Side-chain chemistry of an antibody interface with an archaeal ribosomal subunit interface protein

A helical asparagine, hydrogen-bonded to both side-chain and backbone groups of an antibody Fv, lay at the heart of the site studied on the ribosomal subunit interface protein of Candidatus Woesearchaeota. All structures and binding effects described here were predicted by computation, and none was measured in the laboratory.

Target sequence: MMIHMEQIKIIGIKELDDKEVETVNRLAKEYYGKIQRAIKNLTSVVMHIKSYEKTGNRKKYSVSLKVVAPTRTFDSKAAEWELAKALHMAFNKVERMIEHRFHD

Starting design: VH: EVQLVQSGAEVKKPGASVKVSCKASGYTFTIYSMHWVRQAPGQGLEWIGYINLDNGKTTYRRKFQGRVTMTADTSTSTVYMELSSLRSEDTAVYYCARDYYIVLNNNVLAYWGQGTLVTVSS VL: DVQVTQSPSSLSASVGDRVTITCRSSQSFVDSNGNDLLSWYLHKPGKAPQLLIYEASSRYSGVPDRFSGSGSGTDFTLTISSLQPEDFATYYCQQSDKNTVTFGQGTKVEIK

Numbering is sequential along each chain; antibody residues are marked heavy or light, and unmarked residues belong to the target. The asparagine, N25, bonded to heavy Y32 and to the backbone of heavy Y100 and I102. Around it lay the acidic D18 and E22, the basic K14 and K29, and the hydrophobic I10, I13 and V21. Each mutant was built on and compared with the template, the best design so far.

The first mutant combined heavy R98E with light N35E and S61N, and was predicted to impair binding severely. Heavy R98, at the base of CDR-H3, had formed a salt bridge with E22, while light N35 and S61 only grazed K14 and D18. No reliable pose emerged, but a glutamate facing E22 would plausibly turn attraction into repulsion.

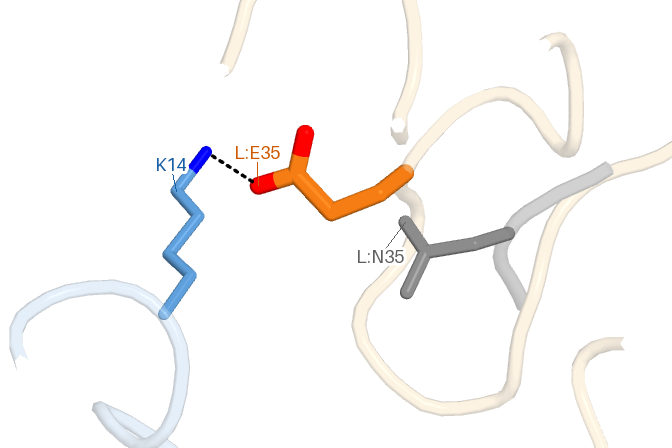
Light N35E beside K14, with the old side chain in gray, the new one in orange and the target in blue. These views use one predicted model apiece and draw its polar contacts as dashes; the description keeps to bonds found in a majority of the models.

With heavy N55D and Y111A, the modelled interaction got weaker. Heavy N55 in CDR-H2 had brushed M2, and heavy Y111 in CDR-H3 had brushed D18 and E22. These marginal contacts did not explain the loss, and the mutant's placement was uncertain.

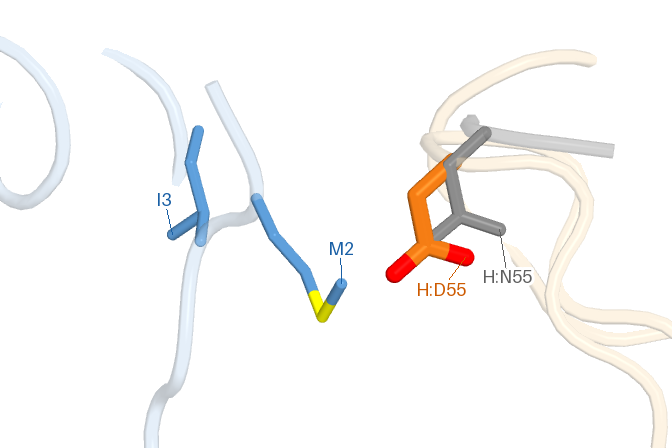
Heavy N55D near M2 and I3.

Heavy D54G and Y100L, together with light S58D, were predicted to impair binding greatly. Heavy D54 had paired with K29, heavy Y100 had hydrogen-bonded to D18 and rested against V21, and light S58 had hydrogen-bonded to K14. The new contacts could not be assigned, although glycine lacks the charge, and leucine the hydroxyl, that probably suited the heavy-chain positions.

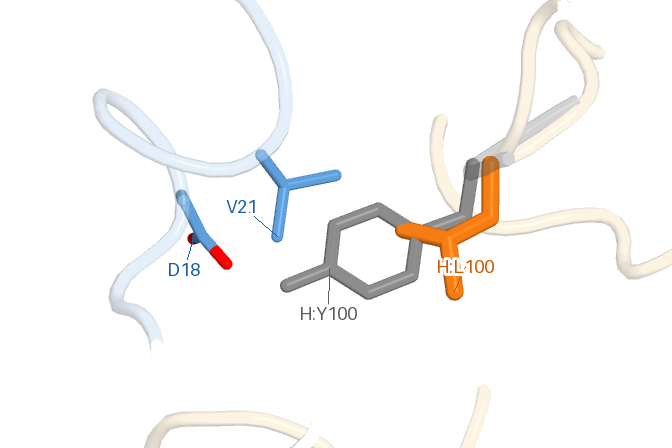
Heavy Y100L, laid onto the template's pose, with D18 and V21.

Introducing heavy I31H and N105T made the modelled interaction much weaker. Heavy I31 in CDR-H1 had lain against R26 and K29, whereas heavy N105 scarcely reached H4 and E6. Histidine may fit the aliphatic stems of those basic residues less well than isoleucine, though there was no dependable structure to check.

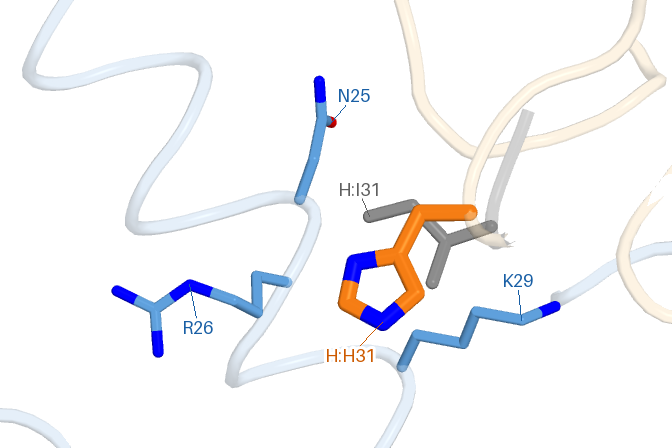
Heavy I31H, superimposed on the template's pose, with N25, R26 and K29.

For heavy Y27S and I102Q with light K98L, the prediction was a large impairment of binding. Only heavy I102, in CDR-H3, had been firmly engaged, packing against N25 and K29. A flexible, polar glutamine might have loosened that packing, but the mutant's position was unresolved.

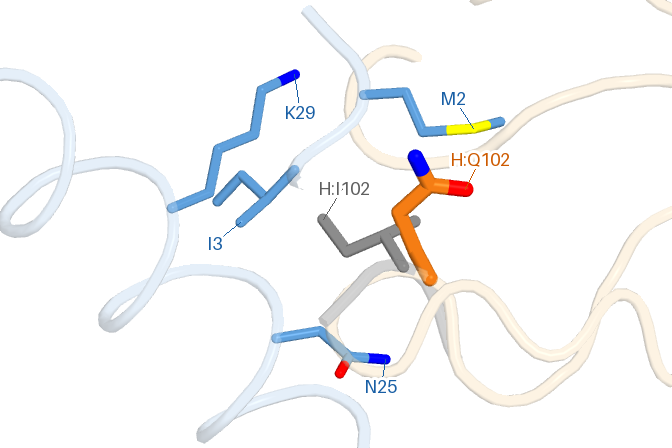
Heavy I102Q among M2, I3, N25 and K29.

Heavy L104F and light E55N together left the modelled interaction far weaker. Light E55 in CDR-L2 had held K14 in a salt bridge, which neutral asparagine cannot form, and heavy L104 had just reached I13. Without a trustworthy pose, lost charge and crowding by the new ring both remained possible causes.

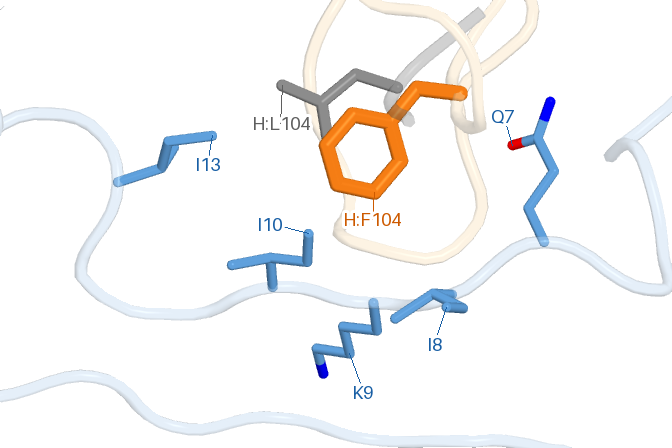
Heavy L104F beside Q7, I8, K9, I10 and I13.

The pairing of heavy N52Y with heavy R98I was predicted to impair binding sharply. Heavy N52 in CDR-H2 had made only glancing contact with I3, so removal of the arginine opposite E22 was the readier explanation. The complex was too uncertain to exclude a clash from the tyrosine.

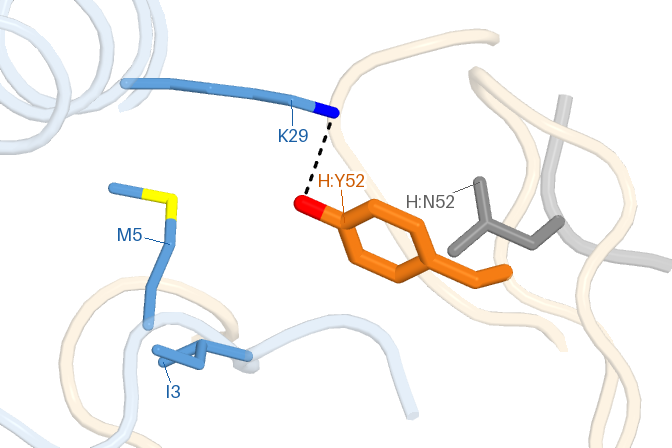
Heavy N52Y near I3, M5 and K29.

When heavy Y32N accompanied heavy R98Y, the modelled interaction got much weaker. Both original residues had engaged E22, and heavy Y32 in CDR-H1 had also bonded to and covered N25. No clear binding mode was found; presumably asparagine was too short, and tyrosine could not replace a positive charge.

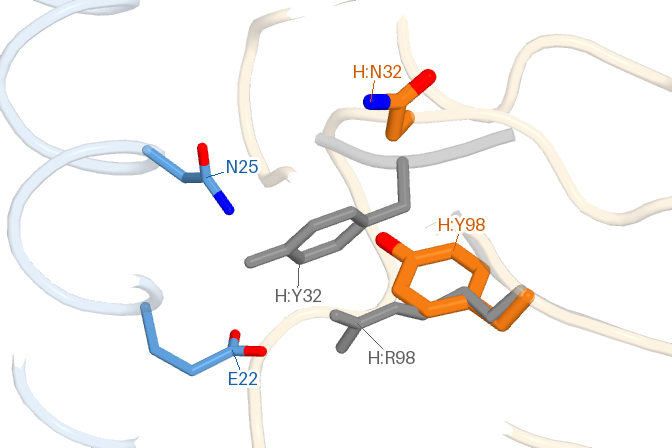
Heavy Y32N and R98Y, laid onto the template's pose, with E22 and N25.

Heavy Y100R with light N33D was predicted to impair binding. The arginine kept the contact with V21, formed a salt bridge with D18 and bonded to the backbone of L16. However, light N33 in CDR-L1 had bonded to the backbone of I10, and its replacement merely skimmed I11 and G12. Heavy I31 and D54 also lost their packing against R26 and K29, and heavy I102 its backbone bond to N25. The local gains thus appeared to be outweighed across the site.

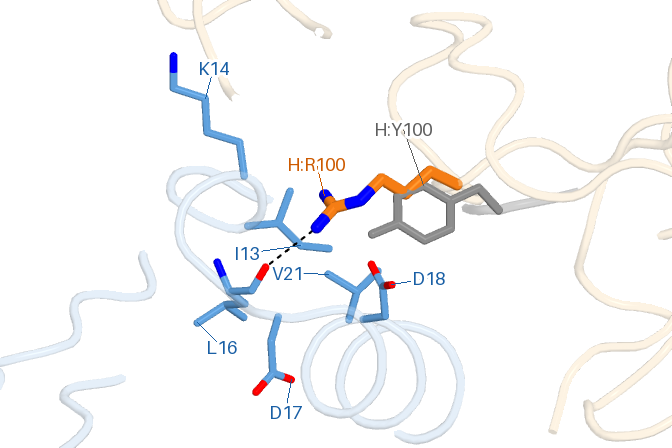
Heavy Y100R with nearby residues including L16, D18 and V21.

A mutant carrying heavy Y27E and R98S and light S58F gave a far weaker modelled interaction. It removed the side chains behind the salt bridge to E22 and a hydrogen bond to K14, and put an acid where heavy Y27 had bordered E22. Any of these could have contributed, and the new geometry was undetermined.

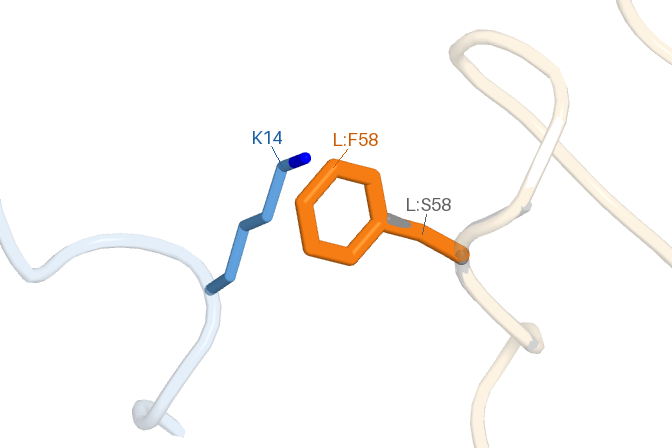
Light S58F, superimposed on the template's pose, with K14.

Heavy Y27H, Y32T and Y101W were jointly predicted to impair binding severely. Threonine probably could not reach E22 and N25 as heavy Y32 had, and tryptophan may have been too large where heavy Y101 met I13 and V21. No convincing pose was available to separate these possibilities.

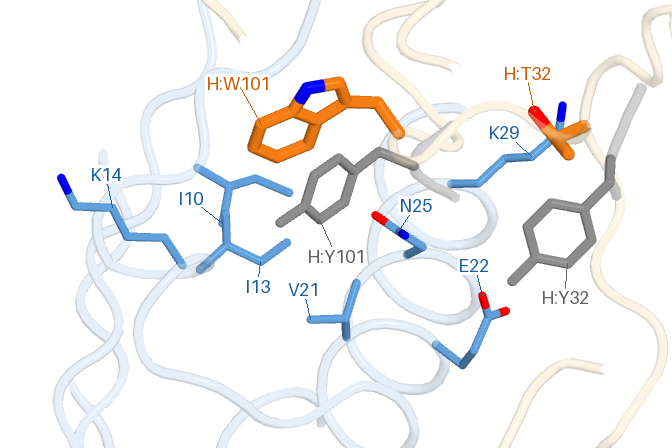
Heavy Y101W and Y32T with residues including I13, V21, E22 and N25.

The modelled interaction for heavy D54L with light Y54R and S61T was much weaker. Leucine could not preserve the salt bridge from CDR-H2 to K29, and arginine in place of framework residue light Y54 may have repelled K14. Light S61 had hardly met D18. The mutant could not be placed reliably.

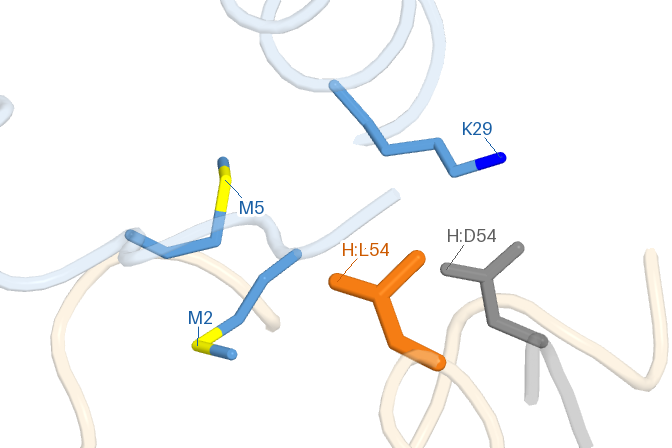
Heavy D54L near M2, M5 and K29.

Heavy S33I and I102V were predicted to improve binding, and this mutant became the template. Heavy position 33 made no persistent target contact before or after, while the valine retained the backbone bond to N25 and the packing against N25 and K29. Neighbouring heavy V103 gained contact with I8 and K29, and light S61 hydrogen-bonded to D18. A smaller branched side chain may have let CDR-H3 settle closer, but an indirect effect of heavy I33 was also possible.

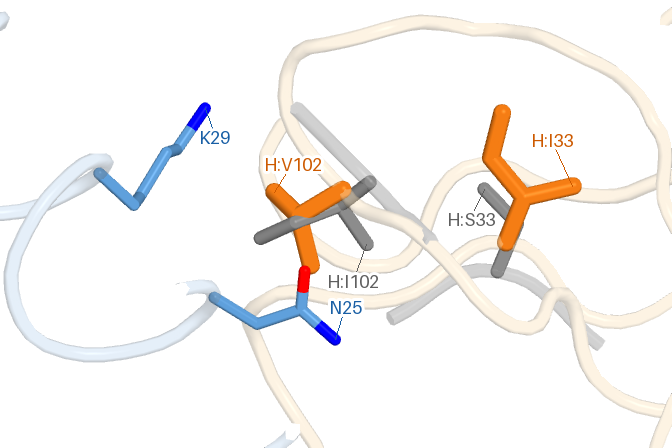
Heavy I102V and S33I with N25 and K29.

Adding heavy I31D and Y101F made the modelled interaction far weaker, and the template was kept. The phenylalanine still lay against I13 and V21. The aspartate exchanged packing against R26 and K29 for a salt bridge to K29, and heavy D54 lost its own packing on that lysine. The new charge pair may have been poor compensation for nonpolar contact.

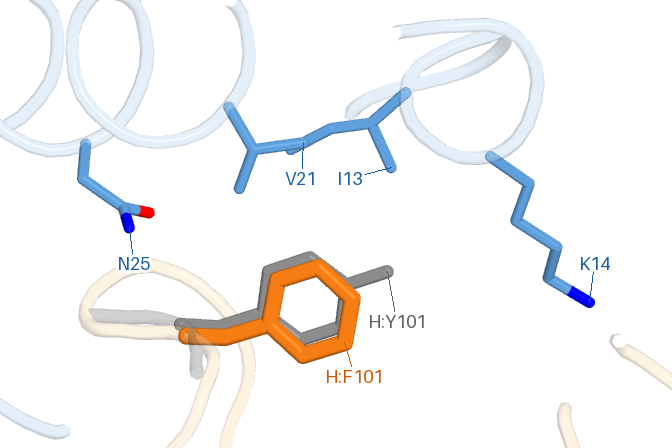
Heavy Y101F with I13, K14, V21 and N25.

With heavy N52D and light N35D and Y60R, the modelled interaction got stronger, and all three substitutions entered the template. Light N35 in CDR-L1, by then hydrogen-bonded to K14, gave way to an aspartate that packed against the lysine in a salt bridge. Light R60 in CDR-L2 formed a salt bridge with D18, which the tyrosine had only brushed, and light S61 traded its bond to D18 for contact with D17. Heavy position 52 had no lasting contact in either form, so charge matching by the light chain was the likeliest explanation, although it was not isolated.

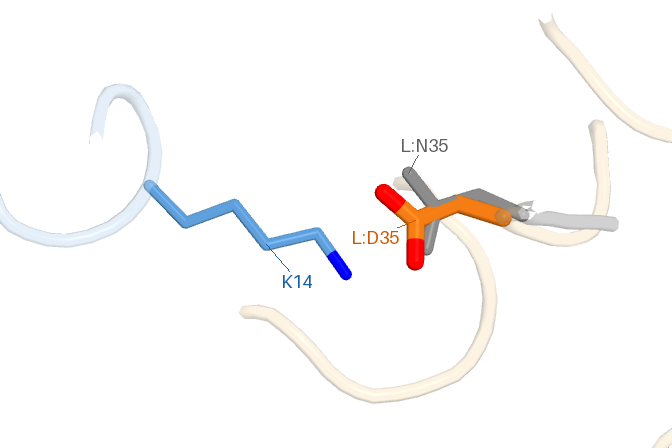
Light N35D beside K14.

Heavy N55L and V102G with light R60H were predicted to impair binding greatly. Glycine removed the side chain lying against N25 and K29 and may have made CDR-H3 too mobile, while a largely neutral histidine was unlikely to sustain the salt bridge to D18. Heavy N55 had no stable contact to lose, and the mutant yielded no well-defined complex.

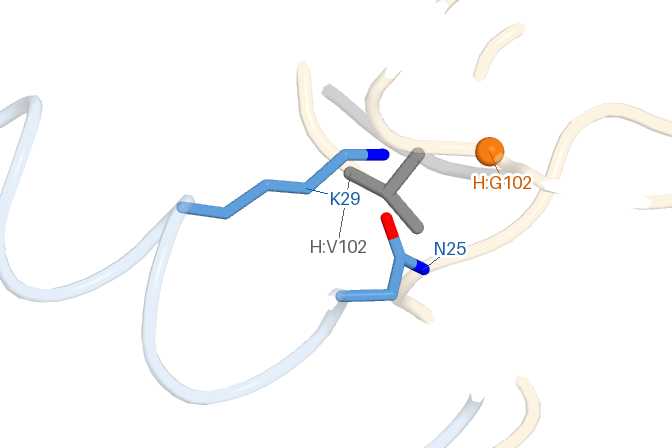
Heavy V102G with N25 and K29.

Heavy R98K and Y100F produced a much weaker modelled interaction. Lysine kept the charge but scarcely reached E22, and phenylalanine kept the packing and the backbone bond to N25 but lost the hydrogen bond to D18. Heavy Y32 gained packing on E22 and heavy Y111 a bond to D18, while heavy V103 left A28 and light K98 lost a salt bridge with E6. Arginine's reach, tyrosine's hydroxyl or both therefore seemed to matter.

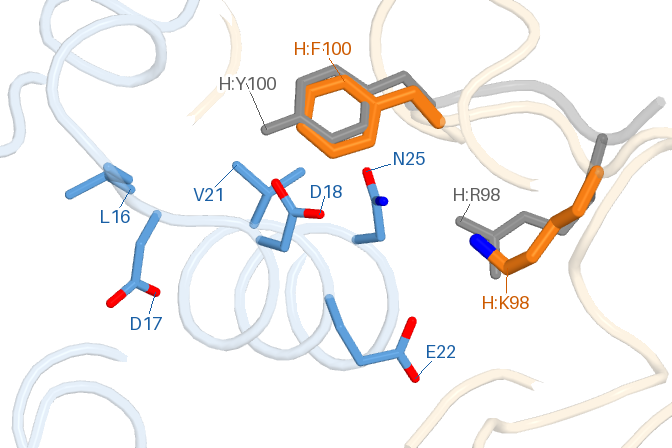
Heavy Y100F and R98K with residues including D18, V21, E22 and N25.

Heavy Y101F with heavy N107H was predicted to improve binding, and both were retained. The ring still covered I13 and V21, and heavy position 107 stayed out of steady contact. Light S32 moved its hydrogen bond from the backbone of I8 to E6, light N33 gained packing on K9, and light K98 lost its salt bridge with E6. These shifts did not clearly explain the gain. The result did suggest that heavy I31D had been the liability in the earlier pairing with heavy Y101F, although the templates differed.

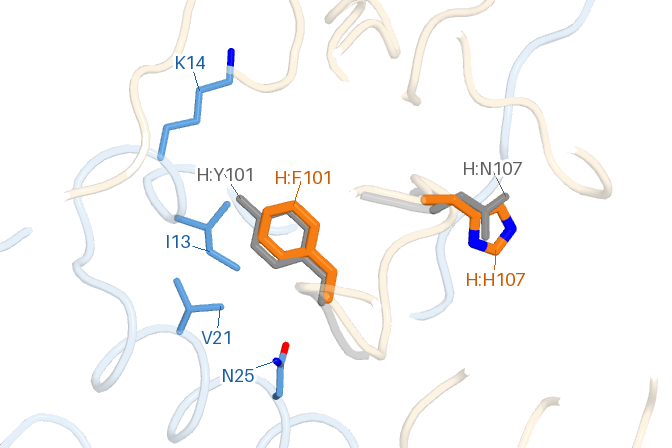
Heavy Y101F and N107H with I13, K14, V21 and N25.

This last template was the best design overall and was predicted to bind far better than the start. It carried heavy S33I, N52D, Y101F, I102V and N107H, and light N35D and Y60R.

Final design: VH: EVQLVQSGAEVKKPGASVKVSCKASGYTFTIYIMHWVRQAPGQGLEWIGYIDLDNGKTTYRRKFQGRVTMTADTSTSTVYMELSSLRSEDTAVYYCARDYFVVLNNHVLAYWGQGTLVTVSS VL: DVQVTQSPSSLSASVGDRVTITCRSSQSFVDSNGDDLLSWYLHKPGKAPQLLIYEASSRRSGVPDRFSGSGSGTDFTLTISSLQPEDFATYYCQQSDKNTVTFGQGTKVEIK

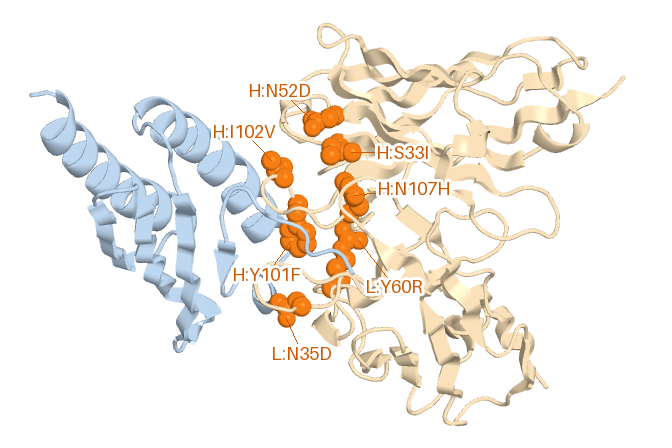
The final complex, with the target in pale blue, the antibody in pale orange and the side chains that differ from the start as orange spheres.

The predictions favored a hydrophobic CDR-H3 surrounded by matched polar groups, although substitutions always came in combination and single-position preferences were inferred. They favored phenylalanine or tyrosine at heavy 101 over I13 and V21, a branched aliphatic residue at heavy 102 against N25 and K29, and isoleucine at heavy 31 along R26 and K29, with heavy V103 and L104 covering I10. The acidic patch was best met by arginine at heavy 98 and tyrosine at heavy 32 for E22, and by tyrosine at heavy 100 and arginine at light 60 for D18. The lysines were best met by acids, at light 35 and 55 for K14 and at heavy 54 for K29. The predictions disfavored mutants that removed or reversed these charges, shortened heavy Y32, or put polar residues at heavy 31 or glutamine or glycine at heavy 102. Even the conservative pairing of lysine at heavy 98 with phenylalanine at heavy 100 was predicted to be costly.